The target is a phosphatase from the DPANN group, or possibly one domain of it.

Target sequence: MITGLQNILDTELEKMIEYIKGDLFDAETDALAHGCNTIGKMNAGIAKEFKKRFPEMYEDYKARCRKGLFLPGKGYIFKNYKKPHIINLGTQCDEGASIYYVEKSLGWLYDSYKEIGLKDVAIPKIASGLGGLEWPDVEKVLKDYFYNSDLLIQVREKD

Starting binder: QELNIDIDEVDLDQLSLEQAQALYAEVEAKGNLDDEDVQDFLAYIKTYMKALKNPSYQRQRARQQQ

Backbone model:
């Protein structure tokens, strides 16, 4: 039946976003992504763990911020020697995070993931950083971009 | 006096607003203000202090502390 087939197709398309209880850093995805400021510091929230685990990424991120090469609403990938790679999303500016910058930076990922060659990416609930955004608003943006994509998004949250 | 704080090692999650304000004042008073790392840290603390006043961020912090 046409209605039943459409429901099956919609359900399969929604599977491109998974919600997993677990440590983000246990993910075996091609990359991990997180929201960043463009000041060049990772002293709060989950960013502290990214800095601790990926010090070369942090130094590169800091240098990009200093040179004006990483701006709000943008994104880039830092390639490690082995997976996971790190995706820095410019969701914050000097005035804090905004849903506009979340939308623009996730848009960059949407436009870029095929060219980069990413099949999956794990993210935290991005709204939990210094930006103070509400997760349902961020989640809507995430779904708007990746609901019908070929990129599998794993949203991870510790218990 | 010279700044005796490793600004890259400060854990902002552990600071109250009052403690963040005191840290800002100390870094501004004692830090080398020509140093870009010091400038960036001052900007970041200022952003953090604004976030501590944001109700959405306050709710997120409270949920983490349970």
């Amino acid at each position: 039946m046409i209605t039943g087939l459409q429901n099956i197709l919609d359900t399969e398309l929604e599977k491109m976003i998974e919600y997993i209880k677990g440590d983000l850093f246990d993910a075996e995805t091609d990359a991990l992504a997180h929201g960043c400021n463009t000041i060049g510091k990772m002293n709060a929230g989950i960013a502290k763990e990214f800095k601790k685990r990926f010090p070369e990424m942090y130094e590169d991120y800091k240098a990009r911020c200093r040179k004006g090469l990483f701006l709000p609403g943008k994104g880039y990938i830092f390639k490690n020697y082995k997976k996971p790679h790190i995706i820095n999303l410019g969701t914050q500016c000097d005035e804090g995070a905004s849903i506009y910058y979340v939308e623009k930076s996730l848009g960059w990922l949407y436009d870029s993931y095929k060219e980069i060659g990413l099949k999956d990416v794990a993210i935290p609930k991005i709204a939990s950083g210094l930006g103070g955004l509400e997760w349902p608003d961020v989640e809507k943006v995430l779904k708007d971009y990746f609901y019908n994509s070929d990129l599998l998004i794993q949203v991870r949250e510790k218990d | 006096q010279e700044l005796n704080i490793d600004i890259d090692e400060v854990d902002l999650d552990q600071l109250s607003l009052e403690q963040a304000q005191a840290l800002y004042a100390e870094v501004e008073a004692k830090g080398n203000l020509d140093d870009e790392d010091v400038q960036d840290f001052l900007a970041y603390i200022k952003t953090y202090m604004k976030a501590l006043k944001n109700p959405s961020y306050q709710r997120q912090r409270a949920r983490q502390q349970q």

All structures and binding outcomes here are predictions from a modelled interface, not measurements.

Q: What does p.Tyr44Arg + p.Gln60Arg, in the binder's second and third helices, do?

A: Predicted affinity decreases, so the starting design remains the reference, the best design so far. Tyr44 lies against target Ile39, Lys41, Asn43 and Leu130, and both original residues hydrogen-bond to the target's backbone. The variant cannot be placed reliably. Arg44 may be repelled by target Lys41, but either mutation could be responsible.

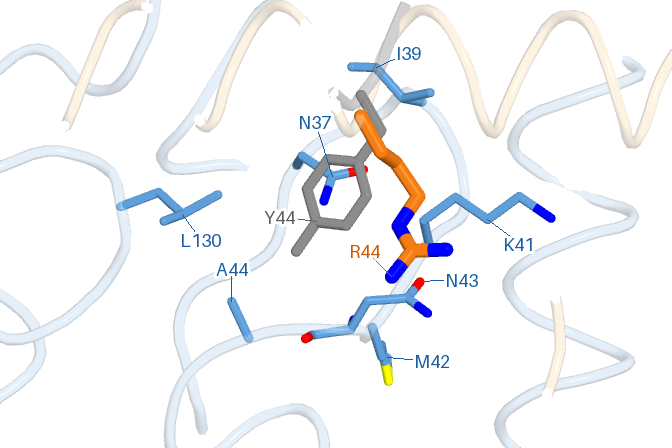
Binder p.Tyr44Arg overlaid on the reference pose, with the old side chain gray, the new one orange and target residues, including Lys41 and Asn43, blue. Only one of the repeated predictions is pictured each time, with dashes for its possible hydrogen bonds; the description keeps to bonds found in a majority of the models.

Q: How does p.Ala43Lys + p.Ala51Asn, in the second helix, fare?

A: It scores about level with the reference and is not kept. Lys43 retains alanine's contact with target Ile39, while Asn51 only grazes target Leu130, where Ala51 packed. Binder Tyr44 and Tyr48 also lose Leu130, perhaps offset by a new hydrogen bond from binder Asp8 to target Tyr58.

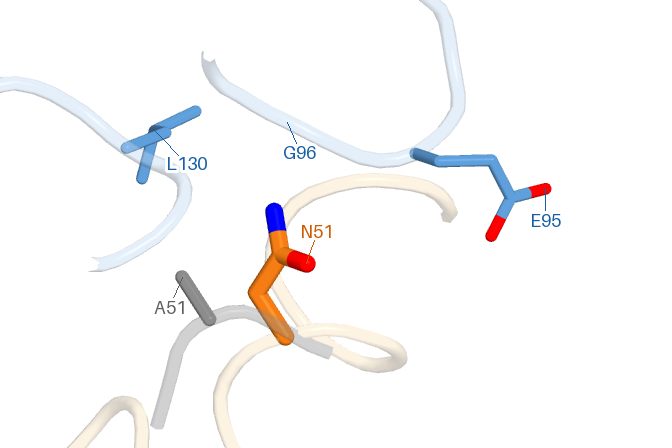
Binder p.Ala51Asn with target Glu95, Gly96 and Leu130.

Q: What about p.Asp13Phe + p.Gln60Leu, in the N-terminal loop and third helix?

A: The modelled interaction gets weaker, and no dependable pose emerges. In the reference, Asp13 forms a salt bridge with target Lys48 and a hydrogen bond to the Gly45 backbone, while Gln60 bonds to the backbone of target Ala127 and Leu133. Hydrophobic side chains cannot supply these bonds, which may explain the loss.

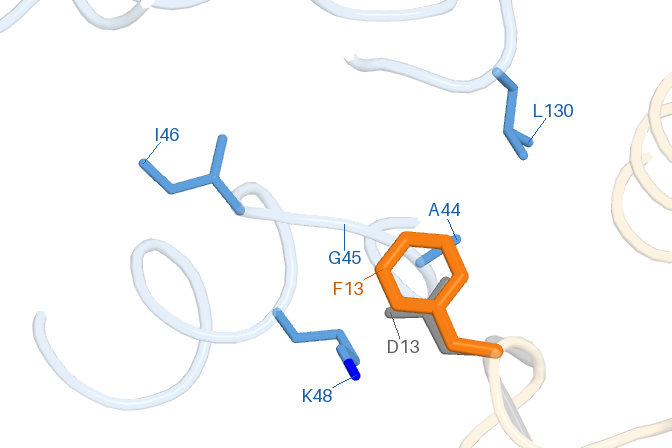
Binder p.Asp13Phe overlaid on the reference pose, with target Ala44, Gly45 and Lys48.

Q: What follows from p.Phe41His + p.Tyr48Gln in the second helix?

A: This step scores below the reference, with an uncertain pose. Phe41 only brushes the target, whereas Tyr48 rests on target Leu130, so losing the tyrosine ring is a plausible cause.

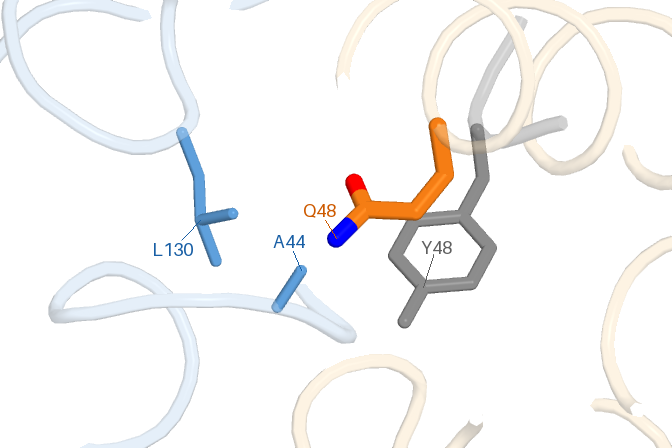
Binder p.Tyr48Gln with target Ala44 and Leu130.

Q: What does p.Ser56Thr do in the third helix?

A: Predicted affinity is essentially unchanged, and serine stays. Threonine also carries a hydroxyl and keeps the hydrogen bond to target Glu134. It adds packing there but gives up serine's bond to the backbone of target Gly132.

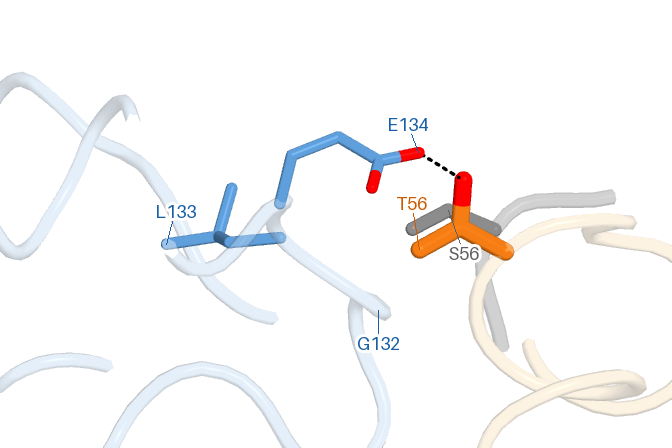
Binder p.Ser56Thr with target Gly132, Leu133 and Glu134.

Q: How does p.Asp37Leu + p.Tyr57His, spanning the second and third helices, compare?

A: The pair is computed to be unfavorable. Leucine cannot replace Asp37's salt bridge to target Arg66, and histidine may not reproduce Tyr57's packing against target Gly129 and Leu130. Without a reliable pose, the new contacts are unknown.

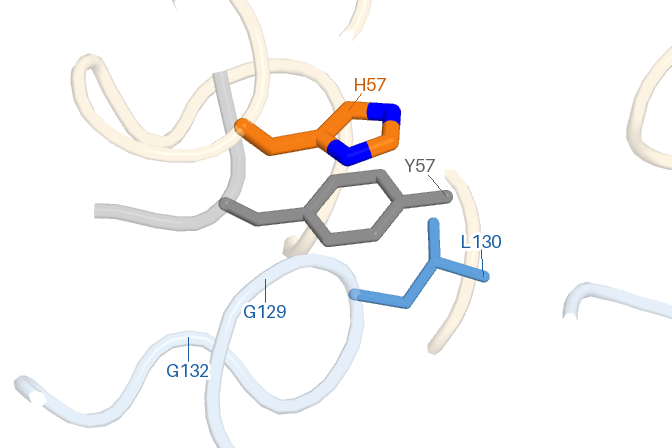
Binder p.Tyr57His with target Gly129, Leu130 and Gly132.

Q: What about p.Tyr57Val?

A: Predicted affinity increases, and this becomes the reference. Valine keeps tyrosine's contact with target Leu130 but leaves Gly129, whose backbone now hydrogen-bonds to binder Gln60. The smaller side chain may let the helix settle against this glycine-rich target loop, although binder Tyr44 and Ala51 lose their packing on Leu130.

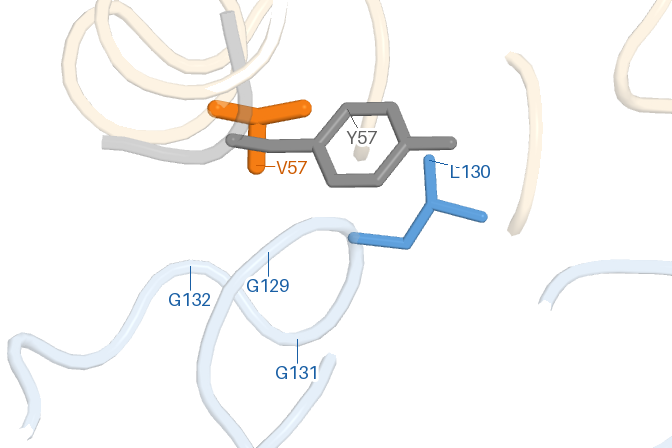
Binder p.Tyr57Val with the target loop from Gly129 to Gly132.

Q: Back in the binder's loop, what is the effect of p.Asp13Ser?

A: It is predicted to weaken binding. Serine preserves the hydrogen bond to target Gly45 but loses the salt bridge to Lys48 and the packing on Ala44, and some packing elsewhere goes too. A hydrogen bond alone seems a poor substitute for the negative charge.

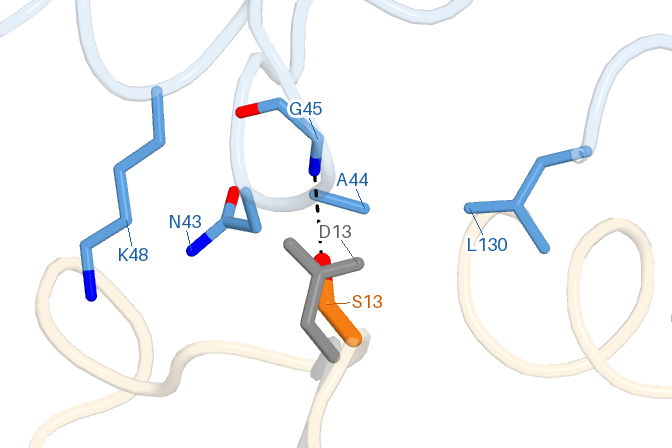
Binder p.Asp13Ser with target Ala44, Gly45 and Lys48.

Q: What does p.Arg63Phe do near the binder's C-terminus?

A: The modelled interaction stays about the same, so arginine is retained. Arg63 only skims target Glu134 in this reference, and phenylalanine finds no lasting contact, suggesting that little is at stake.

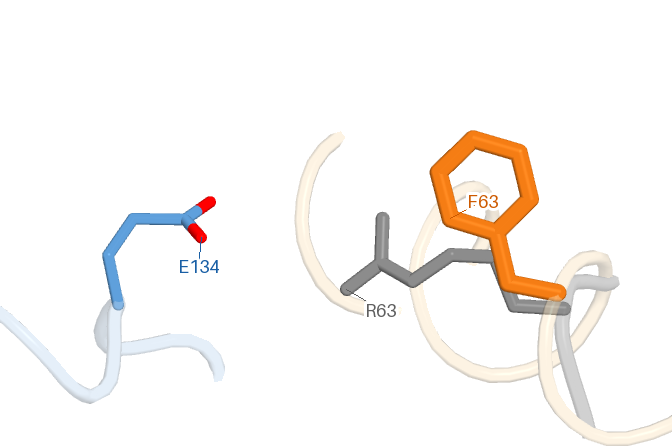
Binder p.Arg63Phe with target Glu134.

Q: How does p.Asp40Leu + p.Tyr44Arg, in the second helix, fare?

A: Predicted affinity decreases sharply, and the binder has no trustworthy placement. The step removes Asp40's salt bridge to target Arg66 and puts a positive charge where Tyr44 met target Lys41. Both changes probably suit this basic surface poorly, though their effects cannot be separated.

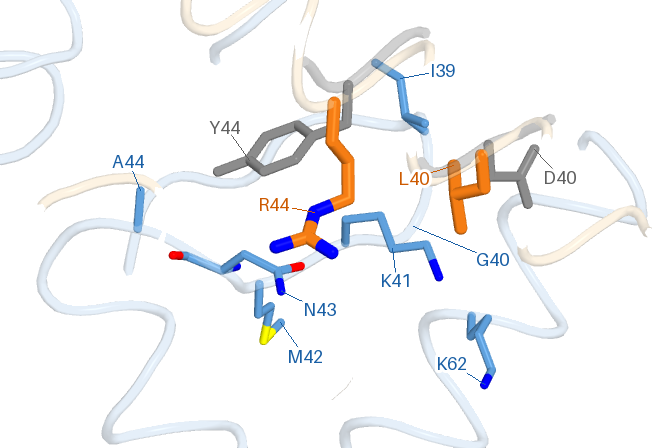
Binder p.Asp40Leu + p.Tyr44Arg overlaid on the reference pose, with target Ile39, Lys41, Asn43 and Lys62.

Q: What comes of p.Leu52Gly + p.Arg59Pro, in the second and third helices?

A: The variant scores far below the reference and lacks a clear pose. Contacts hardly explain this, since Leu52 and Arg59 only graze target Leu130 and Glu134, respectively. Flexible glycine and backbone-kinking proline may instead destabilize the helices.

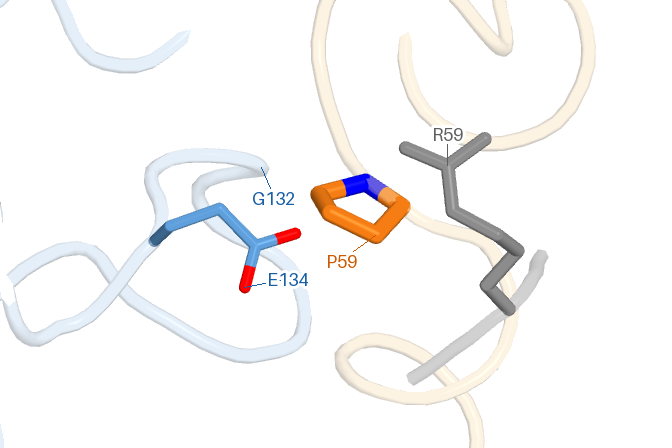
Binder p.Arg59Pro overlaid on the reference pose, with target Gly132 and Glu134.

Q: What about p.Asp8Gln + p.Gln60Leu, in the loop and third helix?

A: The modelled interaction gets much weaker, leaving the pose unresolved. Neutral glutamine cannot keep Asp8's salt bridge to target Lys41, and leucine cannot make Gln60's bonds to the backbone of target Gly129 and Leu133. Gln60 may well matter, but it has not been changed alone.

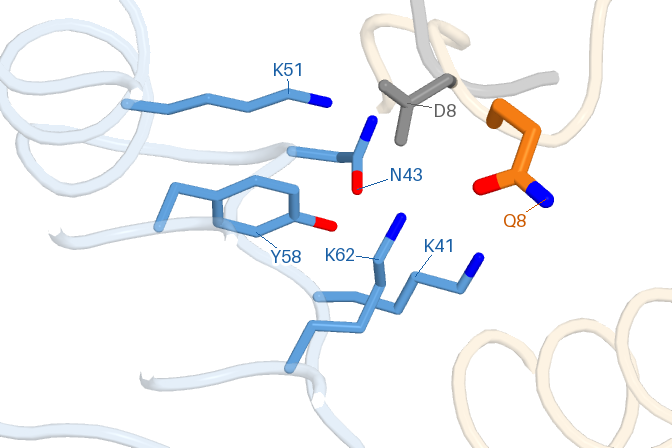
Binder p.Asp8Gln with target Lys41, Lys51, Tyr58 and Lys62.

Q: What does p.Glu36Pro + p.Tyr44Glu do in the second helix?

A: Predicted affinity increases greatly, and both mutations enter the reference. Pro36 touches target Arg66 as glutamate did, and proline is generally easier to accommodate near the start of a helix. Glu44 gives up tyrosine's contact with target Ile39, stays against Lys41 and hydrogen-bonds to the side chain and backbone of Asn43. Those bonds and a negative charge beside lysine could explain the gain, but this step isolates neither mutation.

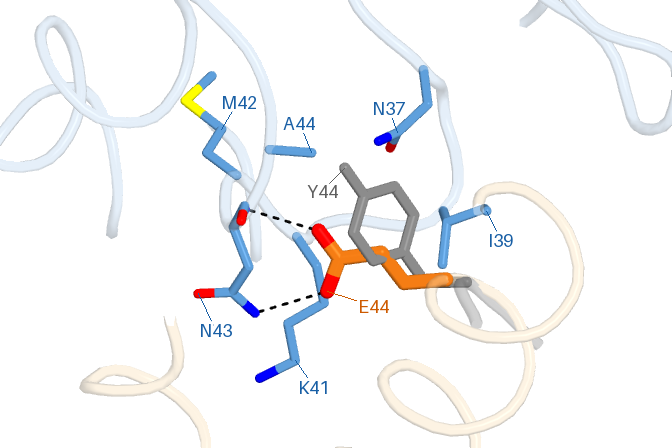
Binder p.Tyr44Glu with target Ile39, Lys41 and Asn43.

Q: How does p.Ile7Thr, in the loop, compare?

A: It is computed to be favorable and is carried forward. Isoleucine simply leaned on target Lys41, whereas threonine hydrogen-bonds to it and, through its own backbone, to target Asn43. Binder Val10 regains a backbone bond to Asn43, and binder Asp37 gains a salt bridge to target Lys62. A small hydroxyl side chain appears to fit this polar patch.

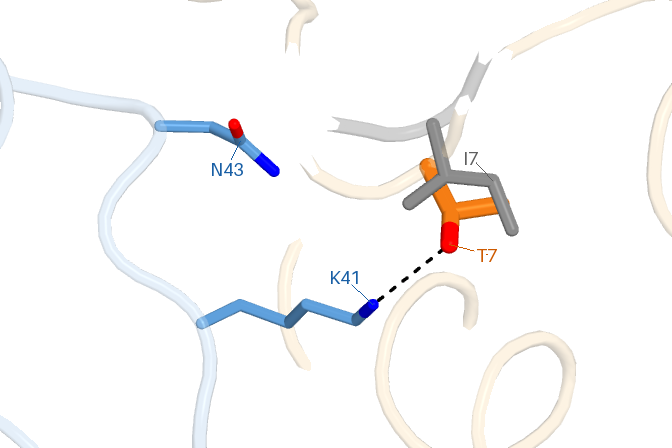
Binder p.Ile7Thr with target Lys41 and Asn43.

Q: What happens with p.Val57Leu in the third helix?

A: It scores below the reference. The longer leucine contacts target Gly132 instead of Leu130, and binder Gln60 trades its bond to target Gly129 for one to Glu134. That Gly129 bond is also absent with Tyr57, suggesting that compact valine leaves room for it.

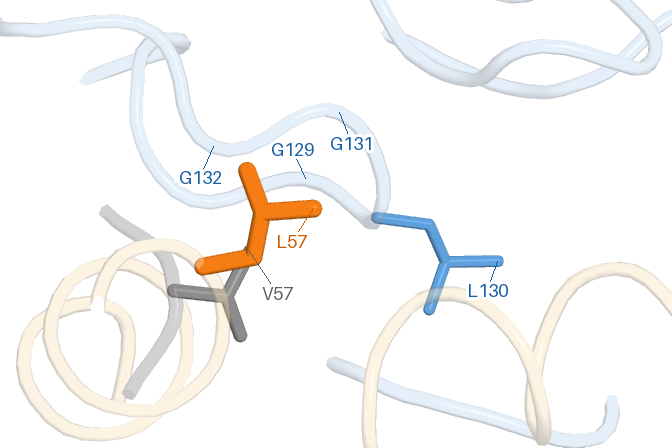
Binder p.Val57Leu with target Gly129, Leu130 and Gly132.

Q: What about p.Glu44Asp + p.Ala51Asn in the second helix?

A: The pair is predicted to weaken binding. Aspartate keeps the charge and the bond to target Asn43's side chain, but loses the one to its backbone. Asn51 packs against target Leu130, which alanine scarcely reached. Since Asn51 earlier appeared in a neutral pair, aspartate's shorter reach is the likelier cause.

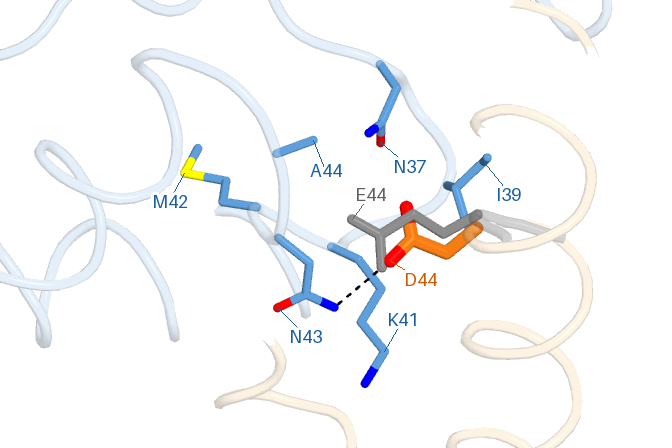
Binder p.Glu44Asp with target Lys41 and Asn43.

Q: What is the effect of p.Glu44Phe?

A: Predicted affinity decreases, so glutamate stays. The ring lies against target Asn37, Lys41, Asn43 and Ala44 but cannot make glutamate's hydrogen bonds, and binder Asp37 loses its salt bridge to Lys41. This single mutation suggests that polar interactions count for more here than broad packing.

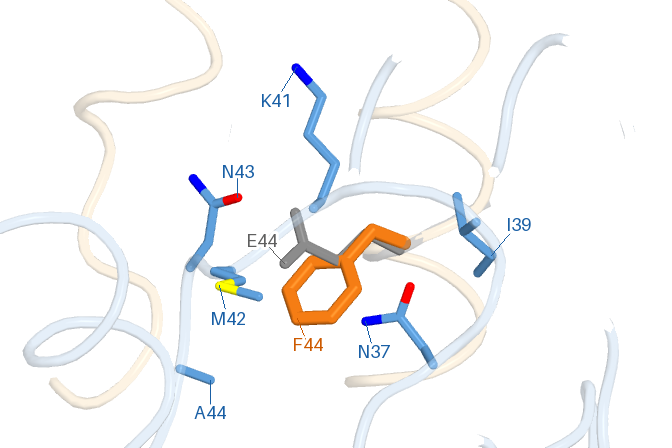
Binder p.Glu44Phe with target Asn37, Lys41, Asn43 and Ala44.

The best design overall carries p.Ile7Thr + p.Glu36Pro + p.Tyr44Glu + p.Tyr57Val. It scores far above the start, with a confidently predicted interface.

Final binder: QELNIDTDEVDLDQLSLEQAQALYAEVEAKGNLDDPDVQDFLAEIKTYMKALKNPSVQRQRARQQQ

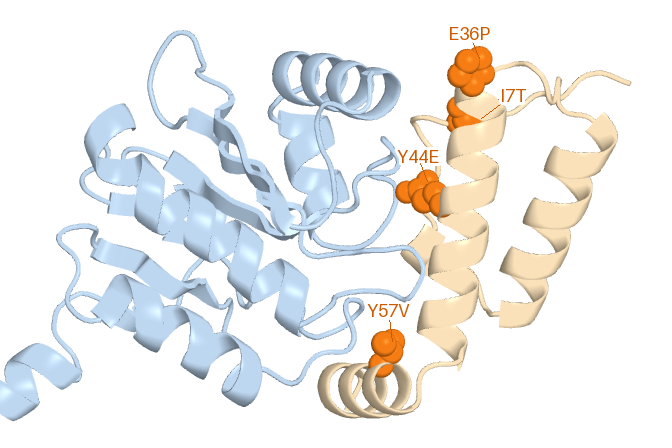
The final complex, with the target pale blue, the binder pale orange and side chains that differ from the start as orange spheres.

The predictions favor a binder that meets this target's basic surface with acids and hydrogen bonds. In the binder's loop, Asp8 pairs with target Lys41 and Lys62, Asp11 and Asp13 pair with target Lys48, and the backbone bonds to target Asn43. In the second helix, Asp37 and Asp40 engage target Arg66. Around target Lys41 and Asn43, the models prefer threonine at binder position 7 and glutamate, with its charge and reach, at position 44.

At the target's glycine-rich loop, the predictions favor compact, hydrophobic Val57 on the binder, over tyrosine or leucine. Binder Tyr48 joins it against target Leu130, while binder Ser56 and Gln60 hydrogen-bond to the loop's backbone, though the evidence for Tyr48 and Gln60 comes only from paired mutations. The modelled results argue against removing the acids at binder positions 8, 13, 37 and 40, with the clearest case at 13. Paired mutations also caution against arginine at 44, leucine or arginine at 60, and helix breakers at 52 and 59.